# An antibody Fv against the Haemophilus influenzae TusC homolog

The starting design is an antibody Fv that sits across a helix and neighbouring loops of the TusC homolog from Haemophilus influenzae.

Target: MKIAFLFRTSPHGTSISREGLDAILAATAFCEPNDIGIFFIDDGVLNLIDNQQPEIIQQKDFIRTFKLLDLYDVEQRFICTASLQKFKLDNRELILSCEKIDRSLLLEKLNQAGKLFTF

Starting design: VH: EVQLVESGGGLVQPGGSLKLSCAASGFTFSDYKMNWVRQAPGKGLEWVARIDPKSDRYDTYYADSVKDRFTISRDDSKNTAYLQMNNLKTEDTAVYYCARPKSPGSLNLEYWGQGTLVTVSS VL: QTVVTQEPSLTVSPGGTVTLTCGSSTGALTNRHRVNWVQQKPGQAPRGLIGSTTTRFSGTPARFSGSLLGGKAALTLSGVQPEDEAEYYCLLLNVDYNVFGGGTKLTVL

Folding the sequences together gives this model.
């Protein structure tokens, strides 16, 4: 894994999550798909939770952009189980597919990346 | 061994309905997107519909030519995808194939069934 | 209303080289597009050959290669065999919809 994209912050009231997805899409022009990893930890797990009707437009754009990563074969996607448990979301369905892993394994994978971009 | 077996084709009058089934084996069906593709006699392939897995919200997508008349669905407990076809027209006459992508995240179709014939004729 | 265009038919001698093309009505194809090549031999179900424009599937013979060429996707067969006589479809992939080309009938003479 050459590049890791880490989502640590809540989607509320910011464009940071959209900026993170745009950076991942840009990276697909330079990197093989197997060299890219996407990680959700801490408040970042809220990006993958259905936040109801007021955010329909932004969440639809997020879902569509994330599905666009399927077109580019970006399959390495991970979400922290401990962070989900902290928000009592461990049984909630994610709006998009990610592999649920514990915090120690997530941090181990991040340490193996050549570059890390945090959002 | 990946296997896809379509069934439910037959002869139907215009305005009628049919439900096609695609029985899958040899892979973890619940992880994969599933597609229907059709081929009118003597014609080329036409993509019809896709259904995403549960992990992607079971989202569905349709070609404009069938939107609002066809419904793709799946039953992961039976390893089966379905295509409900309503208000059938003569131009819906085709062999209907189900197809599975290369990998769970992929849109690229690799494995195909042998197809089932639907004939819409008065 | 995206239209994907392929040569209706091509002829090649055994051992020869042929290139099939796949163009889109919406503009030039680039490395931001993804094309899936599908083979259908006479009387048979289709099978996938190449995904993501350039990647051979595990069962695809090495004589098949996918590329971008002059704003079109290209399928090149080098050292064509008689068994390659088939119809070849390109599928232009998208999140919301997918569009097949009209297909190229390859005759091996």
């Amino acid at each position: 894994m050459k590049i890791a994209f880490l989502f640590r912050t809540s989607p509320h009231g910011t464009s940071i999550s959209r900026e993170g997805l745009d950076a991942i899409l840009a990276a697909t022009a330079f990197c093989e798909p197997n060299d890219i990893g996407i990680f959700f930890i801490d408040d970042g797990v809220l990006n993958l939770i259905d936040n109801q009707q007021p955010e329909i437009i932004q969440q639809k754009d997020f879902i569509r952009t994330f599905k666009l990563l399927d077109l580019y074969d970006v399959e390495q996607r991970f979400i922290c189980t401990a962070s989900l448990q902290k928000f009592k979301l461990d049984n909630r369905e994610l709006i998009l597919s990610c592999e649920k892993i514990d915090r120690s394994l997530l941090l181990e994978k991040l340490n193996q990346a050549g570059k890390l971009f945090t959002f | 061994e990946v296997q896809l077996v379509e069934s439910g084709g037959g002869l139907v009058q215009p305005g009628g309905s049919l439900k096609l089934s695609c029985a899958a084996s040899g892979f973890t069906f619940s992880d994969y997107k599933m597609n229907w593709v059709r081929q009118a006699p003597g014609k080329g392939l036409e993509w019809v519909a896709r259904i995403d897995p549960k992990s992607d919200r079971y989202d569905t997508y349709y070609a404009d030519s069938v939107k609002d008349r066809f419904t793709i669905s799946r039953d992961d407990s039976k390893n089966t995808a379905y295509l409900q076809m309503n208000n059938l027209k003569t131009e819906d006459t085709a062999v209907y194939y189900c197809a599975r992508p290369k990998s769970p995240g992929s849109l690229n179709l690799e494995y195909w069934g042998q197809g089932t014939l639907v004939t819409v004729s008065s | 209303q995206t239209v994907v265009t392929q040569e209706p038919s091509l002829t090649v001698s055994p051992g020869g080289t042929v290139t099939l093309t796949c163009g889109s009505s919406t503009g030039a194809l680039t490395n931001r597009h993804r094309v899936n090549w599908v083979q259908q031999k006479p009387g048979q179900a289709p099978r996938g050959l190449i995904g993501s424009t350039t990647t051979r599937f595990s069962g695809t013979p090495a004589r098949f290669s996918g590329s971008l060429l002059g704003g079109k996707a290209a399928l090149t067969l080098s050292g064509v065999q008689p068994e390659d006589e088939a119809e070849y479809y390109c599928l232009l992939l998208n999140v919301d919809y997918n569009v097949f080309g009209g297909g190229t009938k390859l005759t091996v003479l």

HC and LC mark the binder's heavy and light chains, each numbered sequentially; unmarked residues belong to the target. All structures, gains, losses and ties here are computed, not measured.

On the helix, HC Asp52 and HC Asp59 form salt bridges with Lys67, while HC Lys33 pairs with Asp70. HC Leu107 and LC Arg34 rest against Leu71. The second heavy-chain loop also meets Glu93, Ile95 and Ser97.

## Round 1: glutamate in place of HC Asp56

The aspartate hydrogen-bonds to Ser97 and, through its backbone, Lys67, and lies near the similarly charged Asp70. The glutamate variant's engagement with the target is predicted to intensify, and the mutation is kept. The binder shifts, and glutamate forms salt bridges with Lys67 and Arg77 while lying along Ile95, Leu96 and Ser97. Its extra carbon probably brings Arg77 within reach.

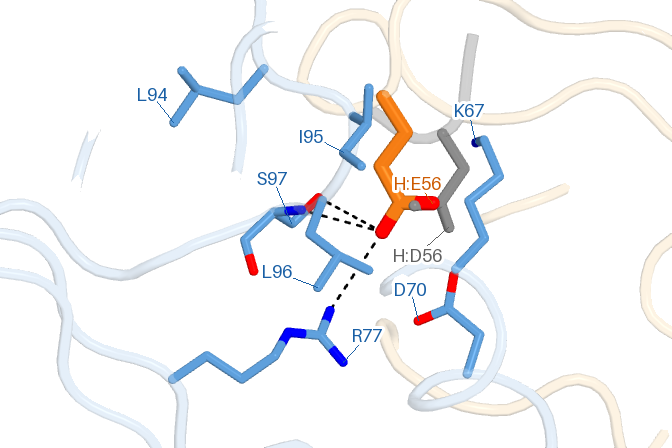
Glutamate (orange) in place of HC Asp56 (gray), with target residues including Lys67, Arg77 and Ser97 in blue. Only one of the repeated predictions is pictured each time, with dashes for its possible hydrogen bonds; a bond that most other predictions lack is treated as absent in the text.

## Round 2: serine in place of HC Gly105

The glycine backbone hydrogen-bonds to Glu75. With serine here, the Fv is expected to bind better, so this mutation also carries forward. Serine rests against Glu75 and hydrogen-bonds to Arg77, suggesting that a modest polar side chain fills useful space.

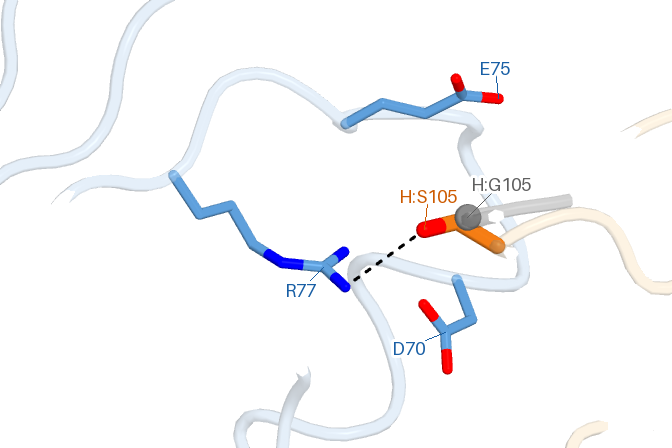
Serine in place of HC Gly105, with Glu75 and Arg77.

## Round 3: threonine in place of LC Asp96

In the best design so far, this aspartate has no lasting target contact. The computed effect is unfavorable for binding. Threonine only grazes Gln58 and Ile63, and HC Glu56 loses touch with Ile95; neither clearly explains the decline.

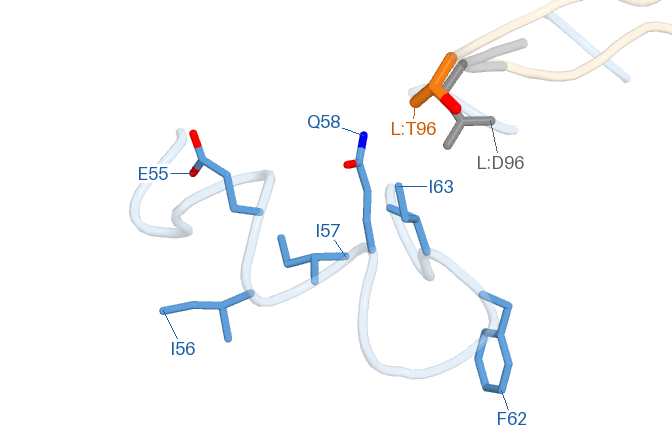
Threonine in place of LC Asp96, with Gln58 and Ile63.

## Round 4: tyrosines in place of HC Ser105 and HC Ser106

The first serine contacts Glu75 and Arg77; the second just brushes Asp70 and Asp73. The double variant's modelled engagement fades. Both rings find packing partners, and HC Tyr106 bonds to Glu75, but the hydrogen bonds from HC position 105 to Arg77 and HC Ser103 to Glu75 disappear. The added bulk may disturb this polar network.

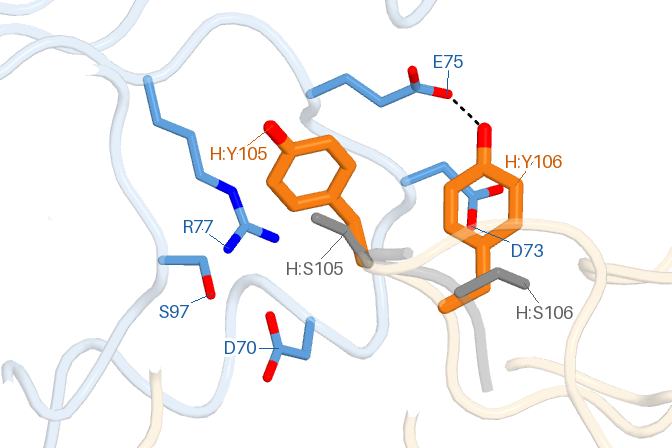
Tyrosines in place of HC Ser105 and HC Ser106, with Asp73, Glu75 and Arg77.

## Round 5: phenylalanine in place of LC Arg34

The arginine lies against Leu71 and Tyr72. If it becomes phenylalanine, the Fv is predicted to bind far worse. The ring touches the same residues, but LC Arg32 loses its backbone bond to Tyr72. Arginine's charge or flexibility may matter, though the contacts hardly explain so large a loss.

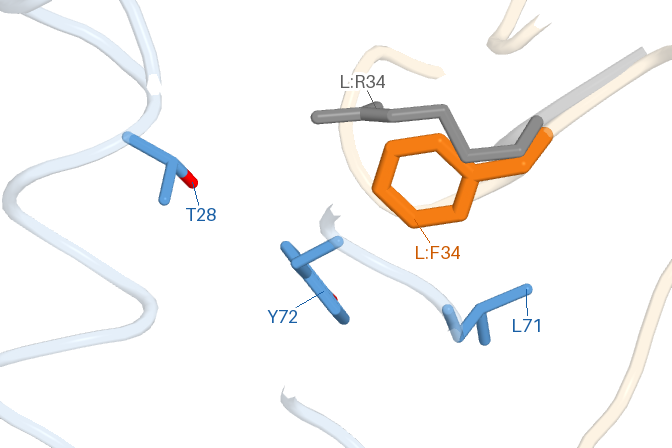
Phenylalanine in place of LC Arg34, with Leu71 and Tyr72.

## Round 6: glycine in place of LC Arg32, asparagine in place of LC Thr55

The arginine bonds to Tyr72 through its backbone; the threonine has no regular partner. The pair's predicted effect on binding is unfavorable. Glycine preserves that bond, asparagine remains unengaged, and HC Asp59 loses its packing against Lys67. Neither mutation can be blamed separately.

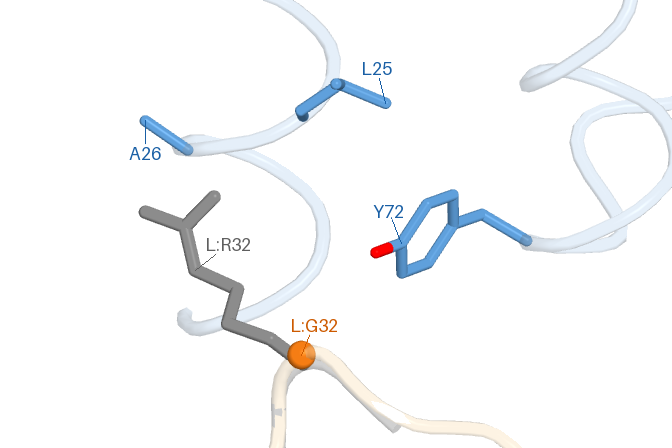
Glycine in place of LC Arg32, with Leu25 and Tyr72.

## Round 7: tryptophan in place of HC Ser55

The serine touches and hydrogen-bonds to Ser97. The tryptophan variant's computed engagement falls sharply. Tryptophan lies against Leu96 and Ser97 and makes a backbone bond with Leu96, but HC Glu56 loses its contacts with Arg77, Ile95 and Leu96. The large ring probably displaces its neighbour.

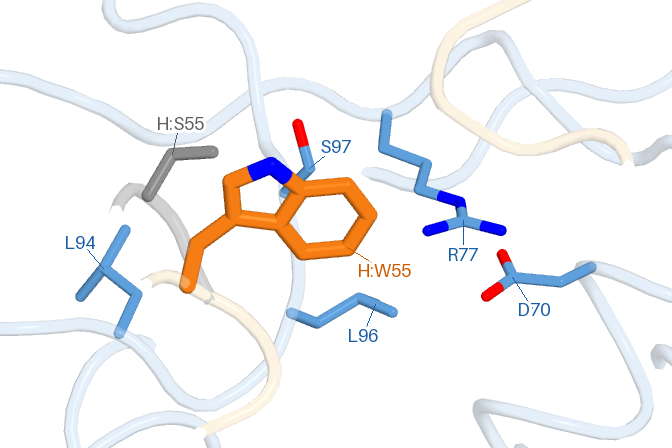
Tryptophan in place of HC Ser55, with Arg77, Leu96 and Ser97.

## Round 8: isoleucine in place of HC Leu107

The leucine makes a hydrophobic contact with Leu71. With isoleucine, the Fv is expected to bind worse. The contact survives, and polar contacts even appear elsewhere, so the cause is unclear. Branching nearer the backbone may fit less well.

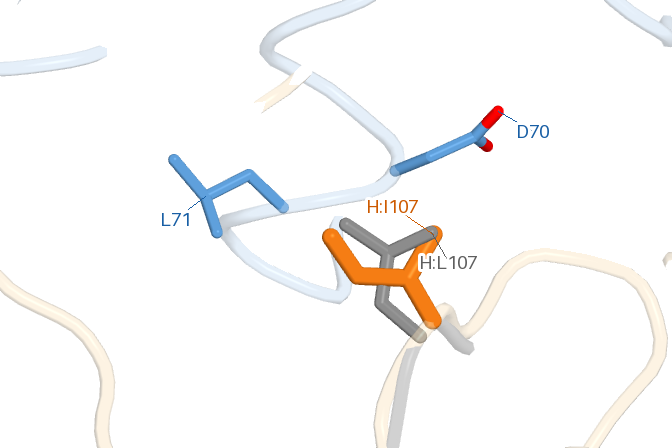
Isoleucine in place of HC Leu107, with Asp70 and Leu71.

## Round 9: tyrosine in place of HC Ser105

This serine, which touches Glu75 and bonds to Arg77, now changes alone. The modelled effect is unfavorable for binding. Tyrosine spreads across Glu75, Arg77 and Ser97 without the hydrogen bond, and the second heavy-chain loop loses some packing. The ring may be too large. It suffices for a loss like that in round 4, leaving the role of HC Tyr106 unresolved.

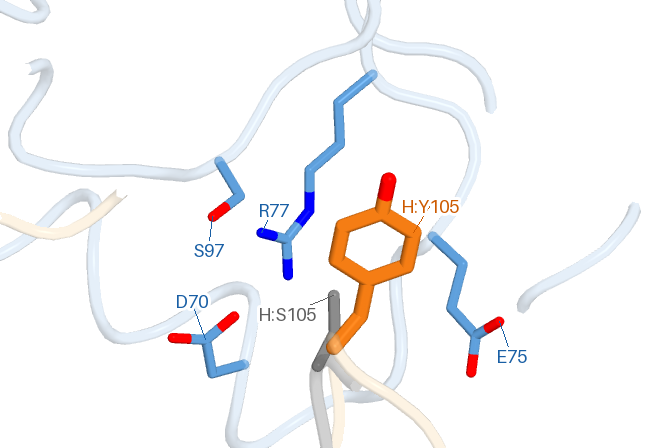
Tyrosine in place of HC Ser105, with Glu75, Arg77 and Ser97.

## Round 10: valine in place of HC Glu56

The glutamate pairs with Arg77, bonds to Ser97 and lies along Ile95 to Ser97. The valine variant's engagement is predicted to weaken. Valine retains the packing but loses the polar links, suggesting that hydrophobic contact alone is a poor substitute.

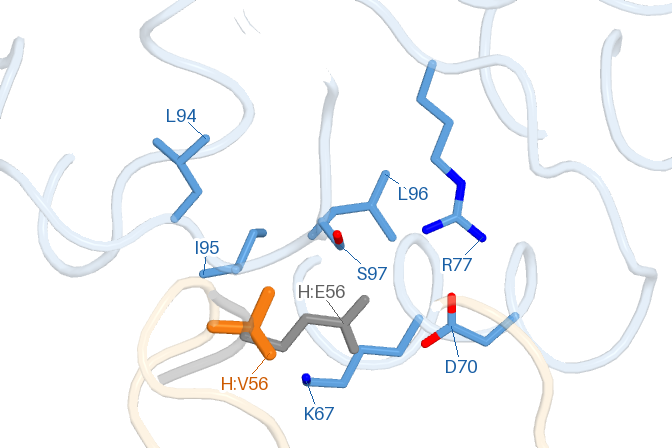
Valine in place of HC Glu56, with Arg77, Ile95 and Ser97.

## Round 11: methionine in place of HC Glu56, isoleucine in place of HC Leu107

The glutamate links Arg77 and Ser97, while the leucine meets Leu71. If both change, predicted binding is far worse. Isoleucine keeps Leu71 and methionine touches Ile95 and Leu96, but glutamate's links vanish, as does the bond from HC Ser105 to Arg77. Rounds 8 and 10 suggest that both mutations could contribute.

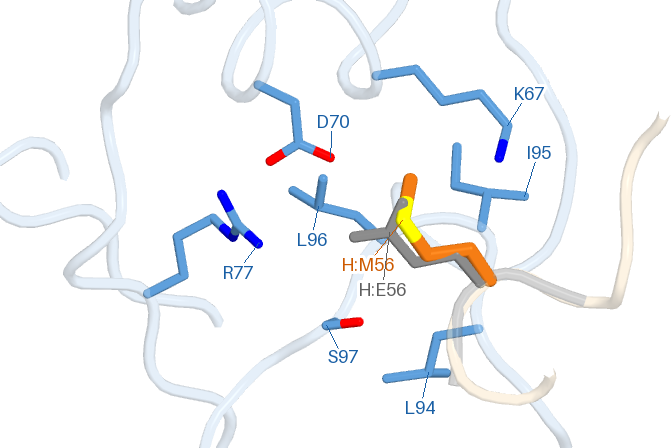
Methionine in place of HC Glu56, with Arg77, Ile95 and Leu96.

## Round 12: threonine in place of HC Ser55

The serine sits against Ser97 and bonds to it. The computed effect on binding is unfavorable. Threonine keeps the bond but loses the packing, and HC Glu56 releases Ile95. Even one extra methyl group may crowd this spot.

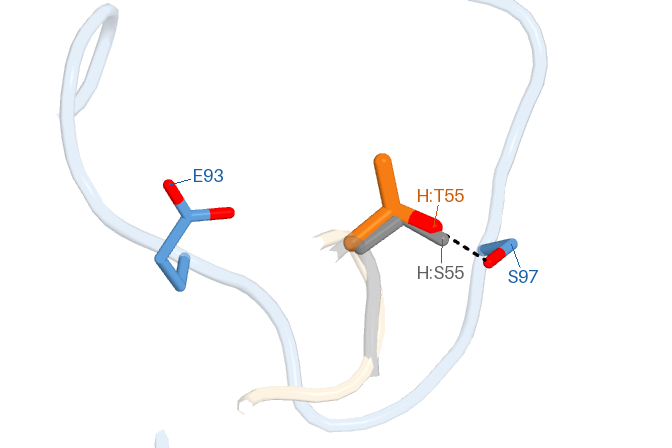
Threonine in place of HC Ser55, with Glu93 and Ser97.

## Round 13: phenylalanine in place of HC Arg57, tryptophan in place of LC Arg32

HC Arg57 runs along Glu93, Leu94 and Ile95; the LC Arg32 backbone bonds to Tyr72. This variant's modelled engagement drops steeply. Phenylalanine meets Asp50, Ile63 and Ile95, and tryptophan adds packing against Leu25, Ala29 and Tyr72. However, HC Glu56 loses Arg77 and HC Ser55 loses its Ser97 bond. These losses may outweigh the aromatic contacts, with either mutation potentially responsible.

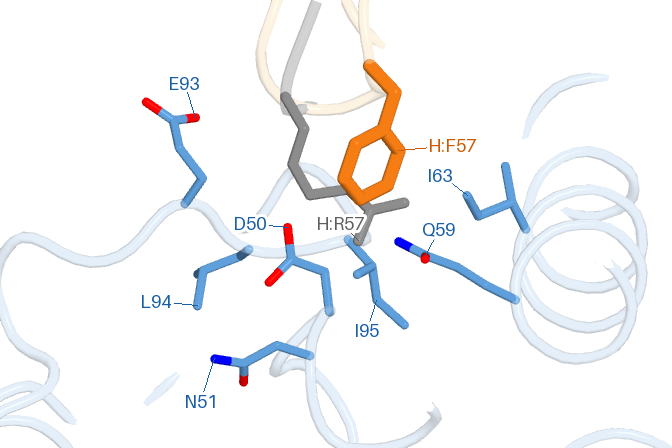
Phenylalanine in place of HC Arg57, with Asp50, Ile63 and Ile95.

## Round 14: tyrosine in place of HC Glu56, histidine in place of HC Ser105

Both old residues engage Arg77, and the glutamate also sits near negatively charged Asp70. With both mutations, the Fv is predicted to bind better, becoming the best design so far. Tyrosine hydrogen-bonds to Asp70 and Arg77 and rests against Leu96 and Ser97, while histidine reproduces serine's contacts. A neutral hydroxyl can donate and accept hydrogen bonds, so it may hold Arg77 without repelling Asp70. This round alone cannot divide the credit.

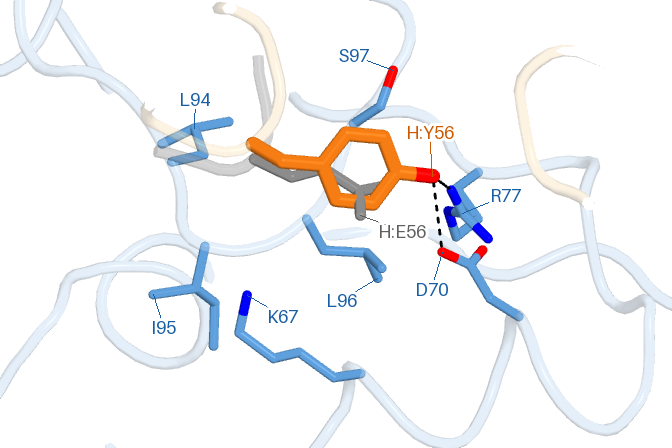
Tyrosine in place of HC Glu56, with Asp70, Arg77 and Leu96.

## Round 15: asparagine in place of LC Ser52

The serine hydrogen-bonds to Asp73. The expected effect is unfavorable for binding. Asparagine keeps that bond, so local contacts offer no explanation, although HC Arg57 loses a salt bridge with Asp50.

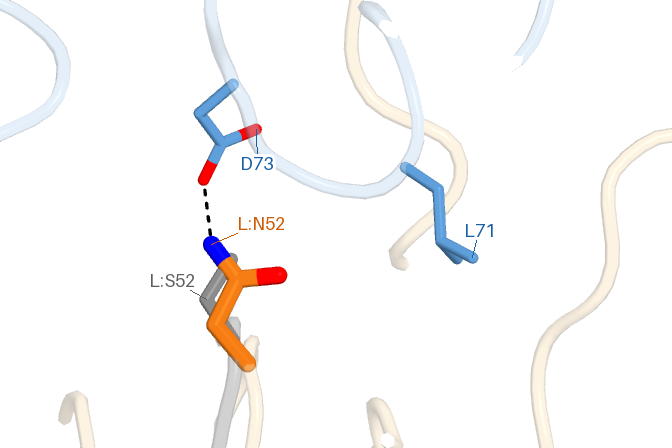
Asparagine in place of LC Ser52, with Leu71 and Asp73.

## Round 16: serine in place of HC His105

The histidine touches Glu75 and bonds to Arg77. The serine variant's predicted engagement remains about steady, and histidine stays. Serine keeps Glu75 but misses Arg77, while HC Ser103 regains its Glu75 bond. The near tie points to HC Tyr56 as the main source of the gain in round 14.

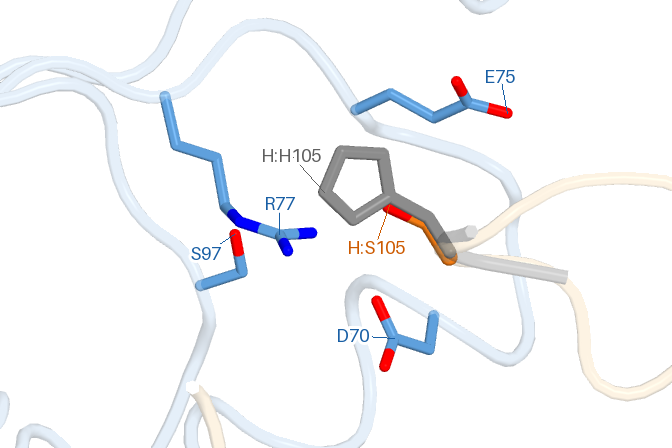
Serine in place of HC His105, with Glu75 and Arg77.

## Round 17: asparagine in place of HC Lys54

The lysine lies against Glu93. If it becomes asparagine, the Fv is expected to bind worse. Asparagine scarcely reaches Glu93, which probably prefers a long, positive neighbour.

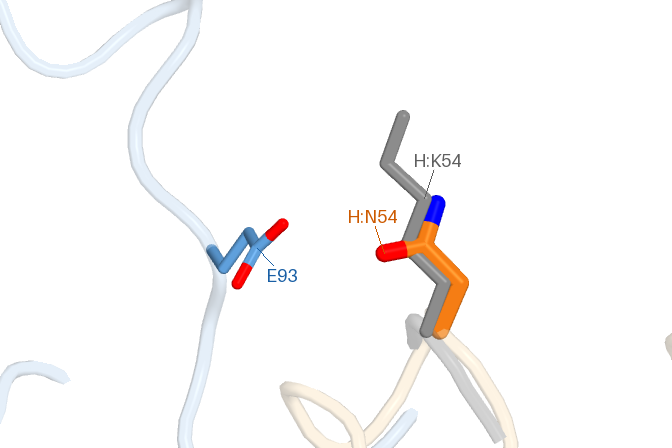
Asparagine in place of HC Lys54, with Glu93.

## The resulting design

The overall best comes from round 14: VH: EVQLVESGGGLVQPGGSLKLSCAASGFTFSDYKMNWVRQAPGKGLEWVARIDPKSYRYDTYYADSVKDRFTISRDDSKNTAYLQMNNLKTEDTAVYYCARPKSPHSLNLEYWGQGTLVTVSS VL: QTVVTQEPSLTVSPGGTVTLTCGSSTGALTNRHRVNWVQQKPGQAPRGLIGSTTTRFSGTPARFSGSLLGGKAALTLSGVQPEDEAEYYCLLLNVDYNVFGGGTKLTVL

It carries tyrosine in place of HC Asp56 and histidine in place of HC Gly105. Its predicted binding is far better than the starting design's, and its interface is modelled with confidence.

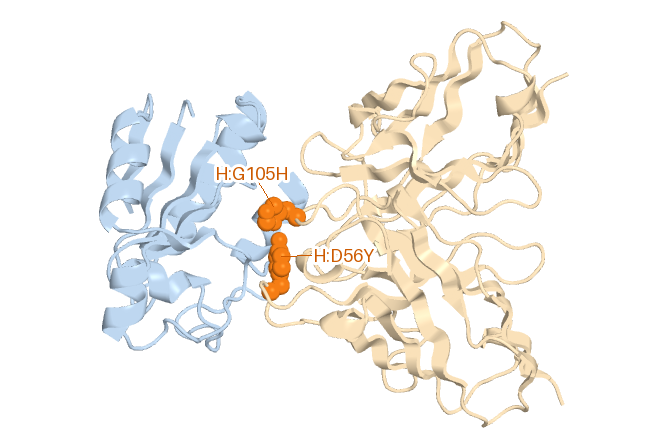
The final complex, with the target pale blue, the binder pale orange, and HC Tyr56 and HC His105 as orange spheres.

## What this target wants

The predictions favor a long side chain with a polar tip at HC position 56, reaching Arg77 while lying against Leu96 and Ser97. Glutamate serves, and tyrosine, which also bonds to Asp70, appears better. At HC position 105, beside Glu75, they favor serine or histidine.

Around these, they favor keeping small serines at HC position 55 and LC position 52, HC Leu107 and LC Arg34 against Leu71, and HC Lys54 beside Glu93. LC Asp96 is preferred to threonine for unclear reasons. HC Arg57 and LC Arg32 also seem worth retaining, though they change only in paired mutations.

The predictions discourage nonpolar side chains at HC position 56, extra bulk at HC position 55, tyrosine at HC position 105, and added packing that costs the binder its polar hold on Arg77.